Designing a minibinder for a Streptomyces niveus SMI1/KNR4 family protein

The target is an SMI1/KNR4 family protein from Streptomyces niveus: MEDAVWREIIAPWAEALDLGEPASESDVQAAEDRIGPFPQSLRELLMEFDGASDEYGTDIIWPAERIANDNVYFRTDESFSTLYTSFDSLLFFGDNGGGDQFAFTDSDTVVVWDHETDDRNRVTTSLRDYLVNCLESQGGDWHRE

The starting binder is: MLPPDFSGLDGDEFKPAMREFVDAYLAAVDRYVTDPEERARLLAELKRLKRQAFEEFRQYIFPGSVEERRAARRRRR

Co-folded model of the target and the binder:
């Protein structure tokens, strides 16, 4: 559905969130041209708001341009490739505010990358569940439970 | 209100320090600030302070920054 679905989901927390202006279809396409297609759910979310930061400043959803820039950086910078398994199969889109980052795999499954161990662990099966967990935990590390 | 010194913190230290700072800042604004224009200015300032702290933190924890931190620790020994 193309209604304001994502804004409805976050509405209970919206006054505490810092939301970007809606991305245009061309903004999202420009990012996808650089790093590959986004899941449809992420495309739709970014066209409702281009990034979301919580009350404590954690970027739980990155804006489209940052998603492109940082995924290029993680996939291509030699300082990452000498330390970590390739990020080519991951699409990073948000973080926990403590160094760990969340990514889509080849599906809508969300994994967390642990920056200290390089572990990649499934945490949810959808962007919706990821977002609700972030918001309900109010910045907690829900993914470690 | 001045932010604490976030330098050198890892993620398990940075997150609680940031939360404590933000909570204290908002409580002070809610308790002592009645002018809506001053409240808006202070909330905008908090937003800038949060962004600055996260930028420094990210520079600290990614591989280049991690290696610099490790080298600094080795020099202290």
């Amino acid at each position: 559905m193309e209604d304001a679905v994502w804004r409805e989901i976050i509405a209970p927390w919206a006054e505490a969130l810092d939301l970007g202006e809606p991305a245009s279809e061309s903004d999202v396409q420009a990012a996808e041209d650089r790093i590959g297609p986004f899941p449809q759910s992420l495309r739709e979310l970014l066209m409702e708001f281009d990034g979301a930061s919580d009350e404590y400043g954690t970027d739980i959803i990155w804006p489209a341009e940052r998603i492109a820039n940082d995924n290029v950086y993680f996939r291509t910078d030699e300082s990452f490739s000498t330390l970590y398994t390739s990020f080519d199969s991951l699409l990073f889109f948000g973080d926990n505010g403590g160094g760990d980052q969340f990514a889509f795999t080849d599906s809508d499954t969300v994994v967390v990358w642990d920056h200290e161990t390089d572990d990649r662990n499934r945490v949810t099966t959808s962007l919706r569940d990821y977002l609700v967990n972030c918001l309900e935990s109010q910045g907690g590390d829900w993914h470690r439970e | 209100m001045l932010p604490p010194d976030f330098s050198g913190l890892d993620g398990d230290e940075f997150k609680p320090a940031m939360r404590e700072f933000v909570d204290a800042y908002l409580a002070a604004v809610d308790r002592y600030v009645t002018d809506p224009e001053e409240r808006a200015r202070l909330l905008a300032e908090l937003k800038r302070l949060k962004r600055q702290a996260f930028e420094e933190f990210r520079q600290y924890i990614f591989p280049g920054s991690v290696e610099e931190r490790r080298a600094a620790r080795r020099r202290r020994r």

All structures and binding changes here are computational predictions, not laboratory observations.

Q: The starting binder is the first parent, the design to beat. Its first-helix K15 hydrogen-bonds to the target's N96 and G139 backbone, lies against G97 and G98, and pairs with D141. Second-helix I61 grazes the target, while R51 and E56 make no lasting contact. What does K15R+R51E+E56D+I61L do?

A: It brings a large predicted loss. R15 keeps the lysine's contacts but nears the target's R144, and L61 rests on G99. E51 sits near the target's D18, so repulsion between acids may contribute.

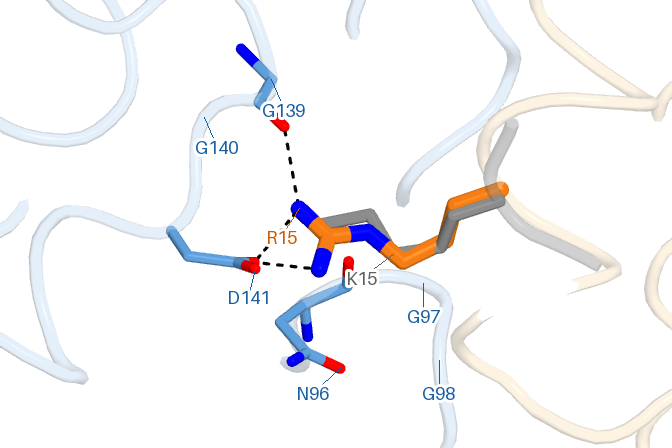
K15R beside target N96, G97, G98, G139 and D141, with the old side chain gray, the new one orange and target residues blue. The close-ups each come from a single predicted structure, whose polar contacts are dashed; only those that persist from model to model count as bonds in the text.

Q: Binder R19 touches the target's Y56 and Q138, K47 pairs with D18, R58 pairs with D59, and loop residue P63 lies against F80 and Y84. How does R19L+K47E+R58K+P63L fare?

A: It is expected to be a much weaker binder. The model cannot place it reliably, leaving the cause open.

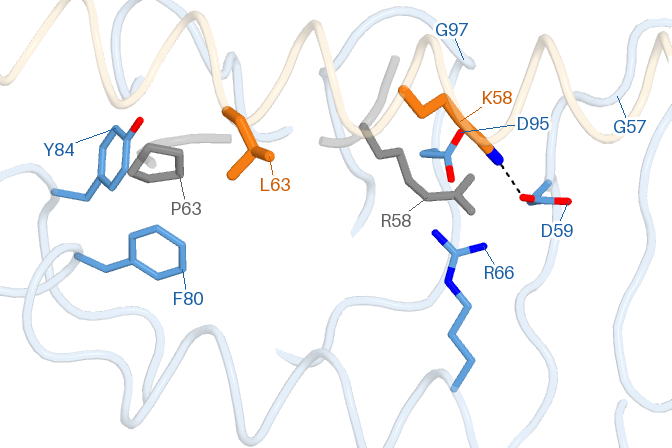
R58K and P63L with target D59, R66, F80 and Y84.

Q: First-helix L26 leans on the target's E55, while third-helix E68 and A72 have no stable partner. What about L26K+E68K+A72L?

A: This is a predicted gain, and the variant becomes the parent. K26 forms a salt bridge with E55, and binder F62 picks up the target's G99. Matching an acid with a positive charge is the likeliest benefit, though the edits are not tested separately.

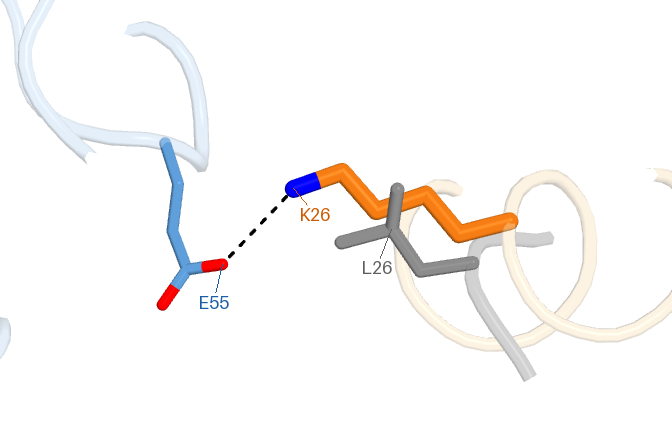
L26K beside target E55.

Q: Second-helix K50 hydrogen-bonds to the target's E55 backbone, and loop residue F62 nestles against F74, F80, G99 and W113. L72 and R73 hold nothing. What follows from K50R+F62R+L72A+R73E?

A: A large predicted loss follows, and the binder shifts. R50 preserves the lysine's contacts, but R62 touches only the target's Y73. That aromatic patch probably suits a phenyl ring better than a charge.

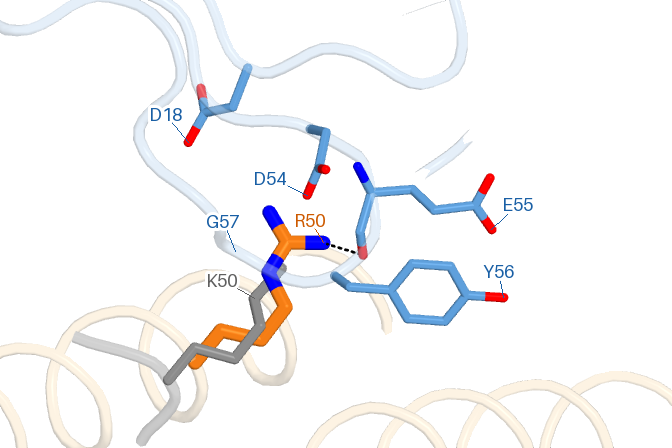
K50R with target E55, Y56 and G57.

Q: Binder F14 brushes the target's G97, R58 lies near the like-charged R66, and F62 covers the aromatic patch. How does F14V+R58L+F62M compare?

A: Much weaker binding is expected, with no dependable placement. Losing the ring at 62 is again a suspect, but there are no contacts to check.

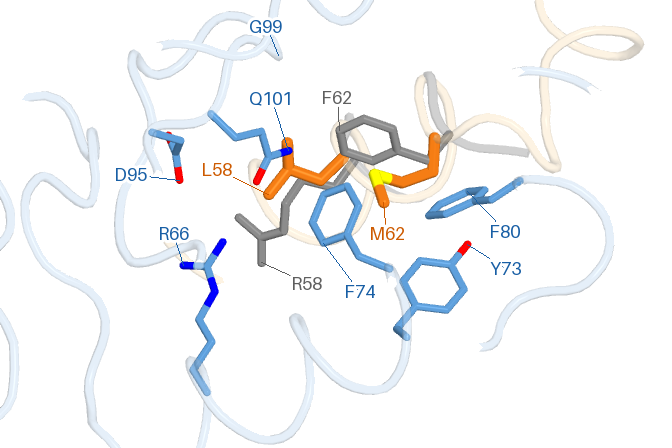
F62M and R58L with target R66, F74, F80 and G99.

Q: Binder K15 bridges the target's N96, G139 and D141, R51 now pairs with D18, I61 rests on G99, and L72 is free. What does K15M+R51Q+I61M+L72R bring?

A: The predicted loss is large. M15 retains only G97, Q51 lets go of D18, and M61 adds H115. Methionine cannot replace lysine's charge or hydrogen bonds, and the missing salt bridges plausibly matter.

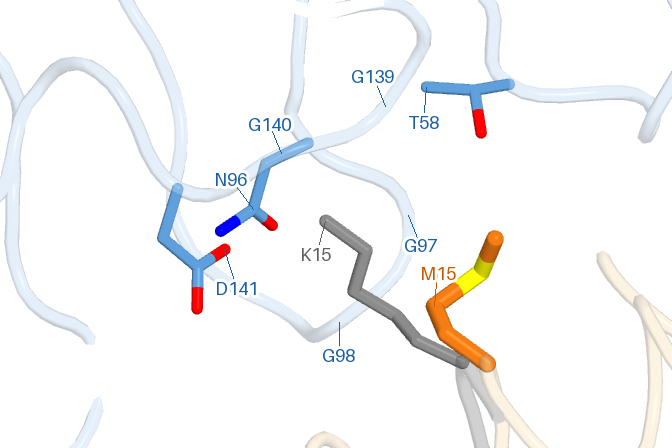
K15M with target N96, G97, G139 and D141.

Q: Binder R19 hydrogen-bonds to the target's Y56 and the Q138 backbone. V22 and K50 also touch Y56, and R76 has no partner. What happens with R19Q+V22L+K50F+R76Y?

A: The variant is expected to be a far weaker binder, and it sits differently. Q19 and L22 still touch Y56, but Q19 trades the arginine's hydrogen bonds for the G139 backbone. F50 disengages and Y76 skims E116. A disturbed fit around Y56 may be responsible.

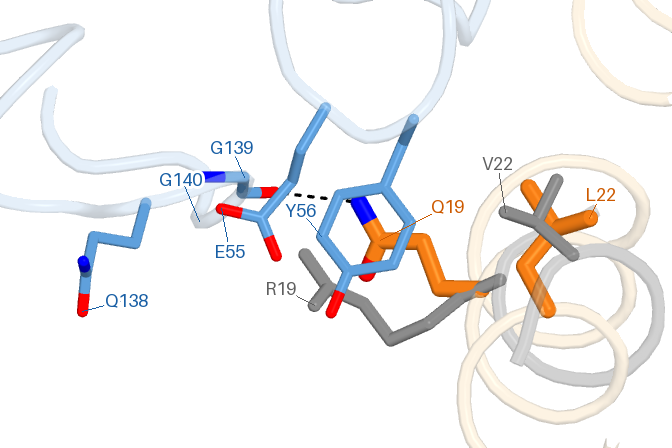
R19Q and V22L with target Y56, Q138 and G139.

Q: Binder K26 pairs with the target's E55, K47 and R51 pair with D18, and R73 is unengaged. What of K26E+K47I+R51F+R73K?

A: A large loss is predicted, and no trustworthy arrangement emerges. Stripping positive charges that face target acids is a reasonable explanation, particularly with a glutamate put opposite E55.

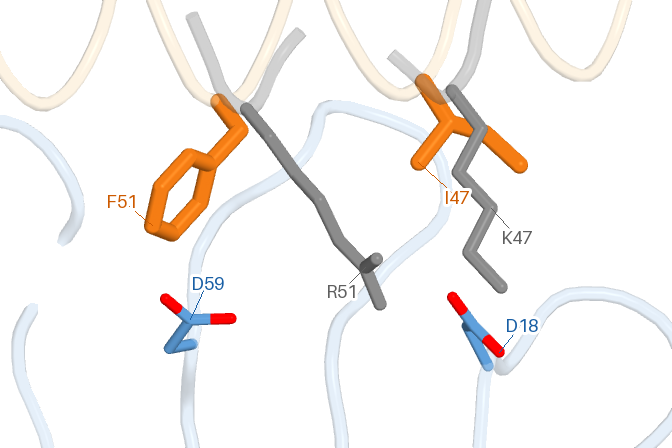
R51F and K47I near target D18 and D59, with the variant superimposed on the parent's pose.

Q: On the first helix, D12 pairs with the target's R144 near D141, F14 grazes G97, and K26 pairs with E55. Where does D12N+F14M+K26A land?

A: It is expected to be a much weaker binder. N12 only brushes R144, M14 still grazes G97, and A26 loses E55. The vanished salt bridges seem the likely cost.

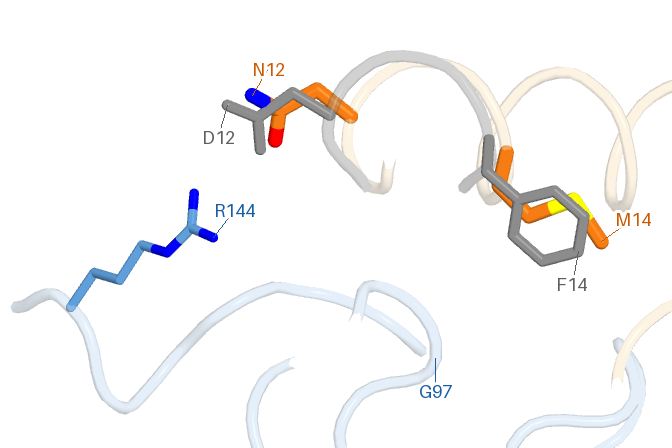
D12N and F14M with target G97 and R144.

Q: Binder K15 holds the target's N96, G139 and D141, and loop residue D35 holds nothing. On the second helix, K50 bonds to the E55 backbone and F54 lies over G57, T58 and G97. What does K15R+D35S+K50I+F54H do?

A: It gives a predicted gain and becomes the parent. R15 keeps the lysine's contacts, I50 makes only light contact, and binder M18 joins the target's Y56. H54 hydrogen-bonds to the Y56 backbone, which phenylalanine's ring cannot do, perhaps offsetting the bond lost at 50. K15R also appeared in a losing variant, so it earns no separate credit.

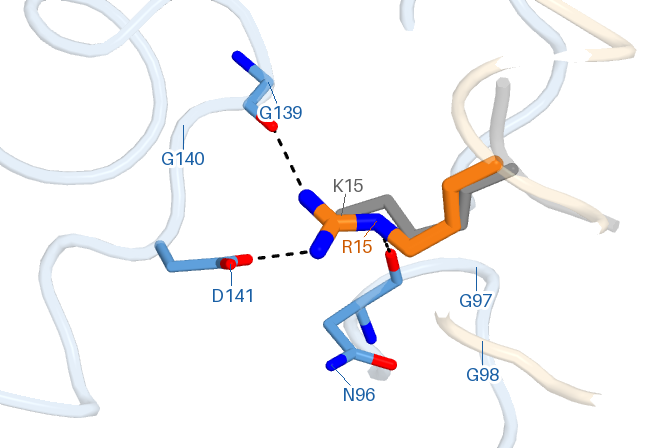
K15R with target N96, G97, G98, G139 and D141.

Q: Binder R19 bonds to the target's Y56 and Q138, K47 now skims D18, R58 is near R66, and S65 is free. How does R19M+K47P+R58K+S65E fare?

A: The binder moves, with a large predicted loss. M19 lies against Y56 and G139 without hydrogen bonds, and K58 remains near R66. P47 loses contact and may also distort the second helix.

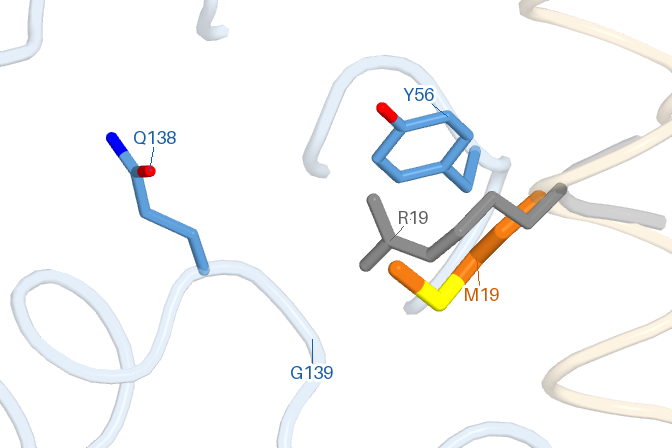
R19M with target Y56, Q138 and G139.

Q: First-helix G11 grazes the target's G98, D23 hydrogen-bonds to Y56, and third-helix R69 has no partner. What comes of G11N+D23Y+R69E?

A: A far weaker binder is expected. In a shifted pose, N11 bonds to the target's G99 backbone and touches H115, and R58 pairs with D95, but Y23 leaves Y56. The new contacts apparently do not compensate for disturbing the original fit.

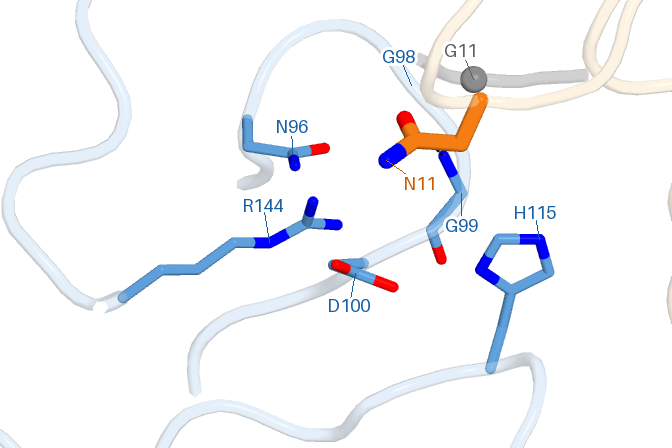
G11N with target G98, G99 and H115.

Q: Binder R15 holds the target's N96, G139 and D141, and R19 holds Y56 and Q138. R58 is near R66, and R69 is free. What about R15A+R19T+R58K+R69K?

A: The predicted loss is large, and the pose changes. A15 loses its contacts and T19 merely rests on Y56, although K58 pairs with the target's D59. The short side chains probably cannot reach the backbone groups the arginines held.

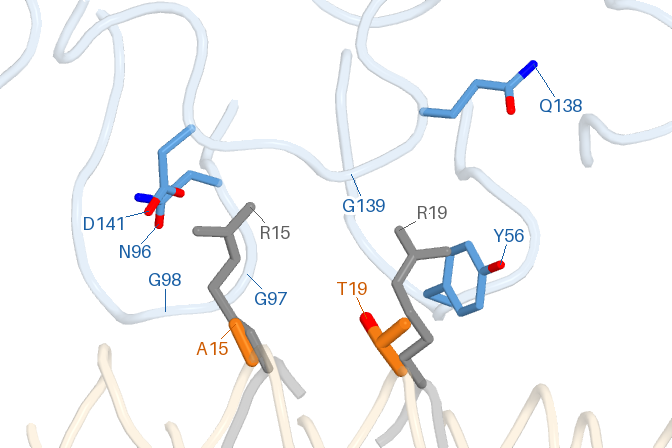
R15A and R19T with target Y56, N96, Q138, G139 and D141.

Q: Loop residue S7 and third-helix V66 and R73 make no lasting target contact. What does S7E+V66T+R73S do?

A: Predicted binding is essentially unchanged, and the parent stays. The new residues are equally unengaged, which suggests tolerant positions, though binder F62 loses the target's F74.

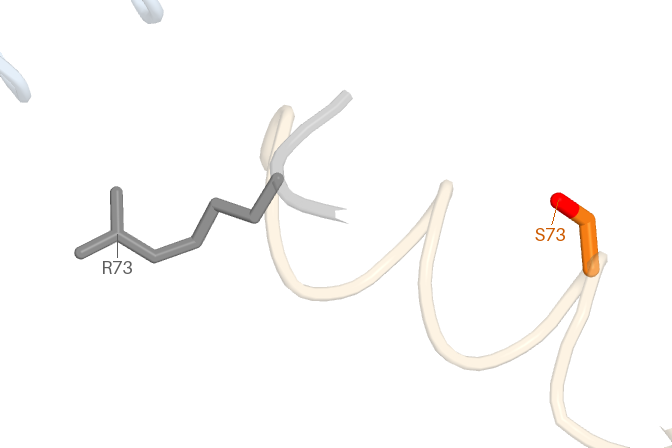
R73S, with the parent superimposed on the new pose and no target residue near enough to draw.

Q: Binder R19 bonds to the target's Y56 and Q138, I61 brushes G98, G99 and H115, and K68 is free. How does R19K+I61V+K68L compare?

A: It is expected to bind about equally well, so the parent remains. V61 skims H115, and K19 keeps the Y56 hydrogen bond while losing Q138. A long, positive side chain that bonds to Y56 may be enough here.

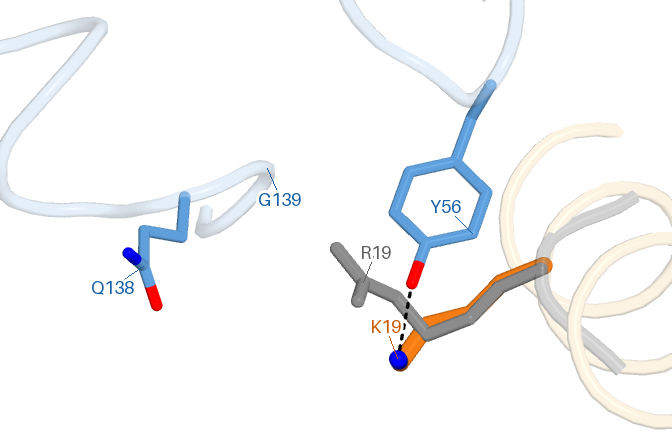
R19K with target Y56, Q138 and G139.

Q: Binder R15 ties together the target's N96, G139 and D141, H54 bonds to the Y56 backbone, and S65 and R69 are unengaged. What follows from R15A+H54M+S65L+R69L?

A: This is expected to be a weaker binder, in an altered position. A15 disengages, M54 keeps only G57, and binder M18 leaves Y56. Lost polar contacts at 15 and 54 probably contribute.

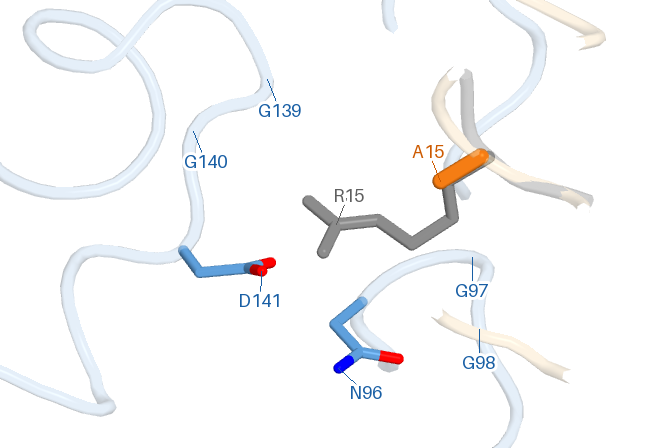
R15A with target N96, G97, G139 and D141.

Q: Binder D23 and H54 hydrogen-bond to the target's Y56, while K68 and R76 hold nothing. What does D23G+H54F+K68R+R76K bring?

A: It brings a predicted loss. F54 lies on G57 and G97, G23 loses contact, M18 leaves Y56, and R19 stops hydrogen-bonding to it. The grip on this tyrosine seems to loosen as a whole.

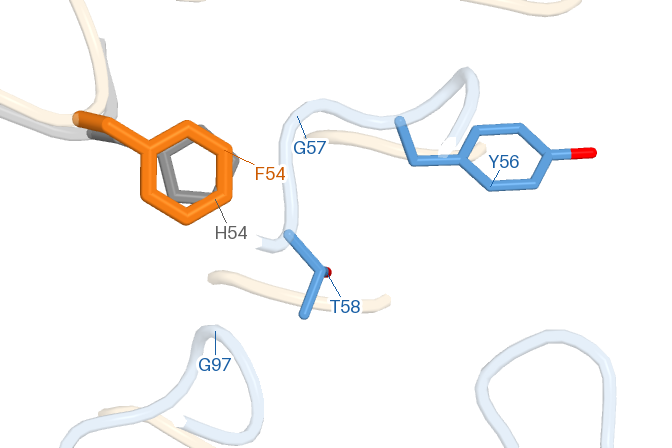
H54F with target Y56, G57 and G97.

Q: Binder D10 sits near the target's acidic E116, D12 pairs with R144, F14 grazes G97, and V22 touches Y56. How does D10N+D12H+F14M+V22L fare?

A: The predicted loss is large, and the binder shifts. N10 removes the like-charge pairing, M14 and L22 keep their partners, and binder M18 leaves Y56. H12 hydrogen-bonds to R144, possibly a poor substitute for a salt bridge.

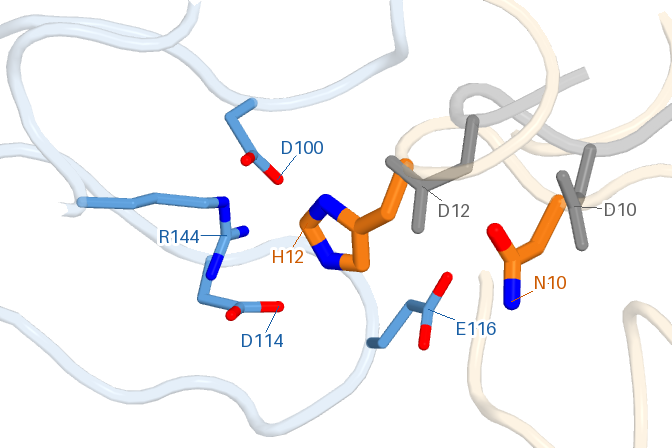
D12H and D10N with target E116 and R144.

The best design carries L26K+E68K+A72L and K15R+D35S+K50I+F54H. It has a confidently modelled interface and is expected to be a much stronger binder than the start: MLPPDFSGLDGDEFRPAMREFVDAYKAAVDRYVTSPEERARLLAELKRLIRQAHEEFRQYIFPGSVEKRRALRRRRR

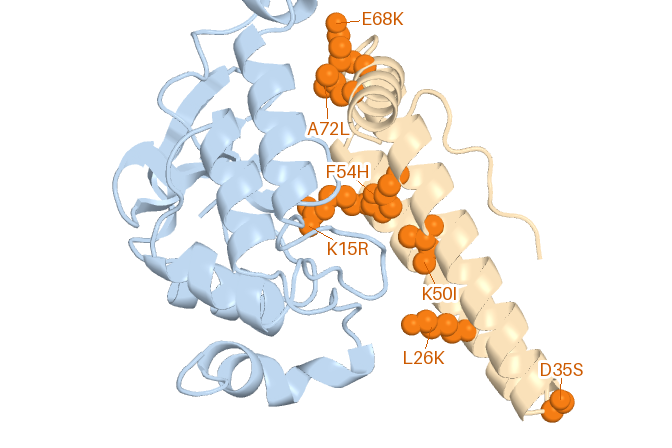
The final complex, with the target pale blue, the binder pale orange and side chains that differ from the start as orange spheres.

What does this target want? Since edits always come in groups, each preference is an inference. The predictions favor surrounding the target's Y56 with nonpolar contacts from binder M18 and V22, and hydrogen bonds from D23, H54 and an arginine or lysine at 19. They favor a long, positive side chain at 15 to reach the target's N96 and G139 backbone and D141. Complementary charges also appear useful: binder D12 opposite R144, K26 opposite E55, and R51 opposite D18. Binder F57 covers the target's G98, and phenylalanine at 62 suits the patch formed by F74, F80 and W113.

The predictions disfavor short or uncharged residues at binder positions 15 and 19, acids facing the target's D18 or E55, and removing the ring at 62. Every variant that changes binder F14, V22 or R58 is also a predicted loss, though the contacts do not say why. Position 7 and third-helix positions 66, 68 and 73 appear to leave more freedom.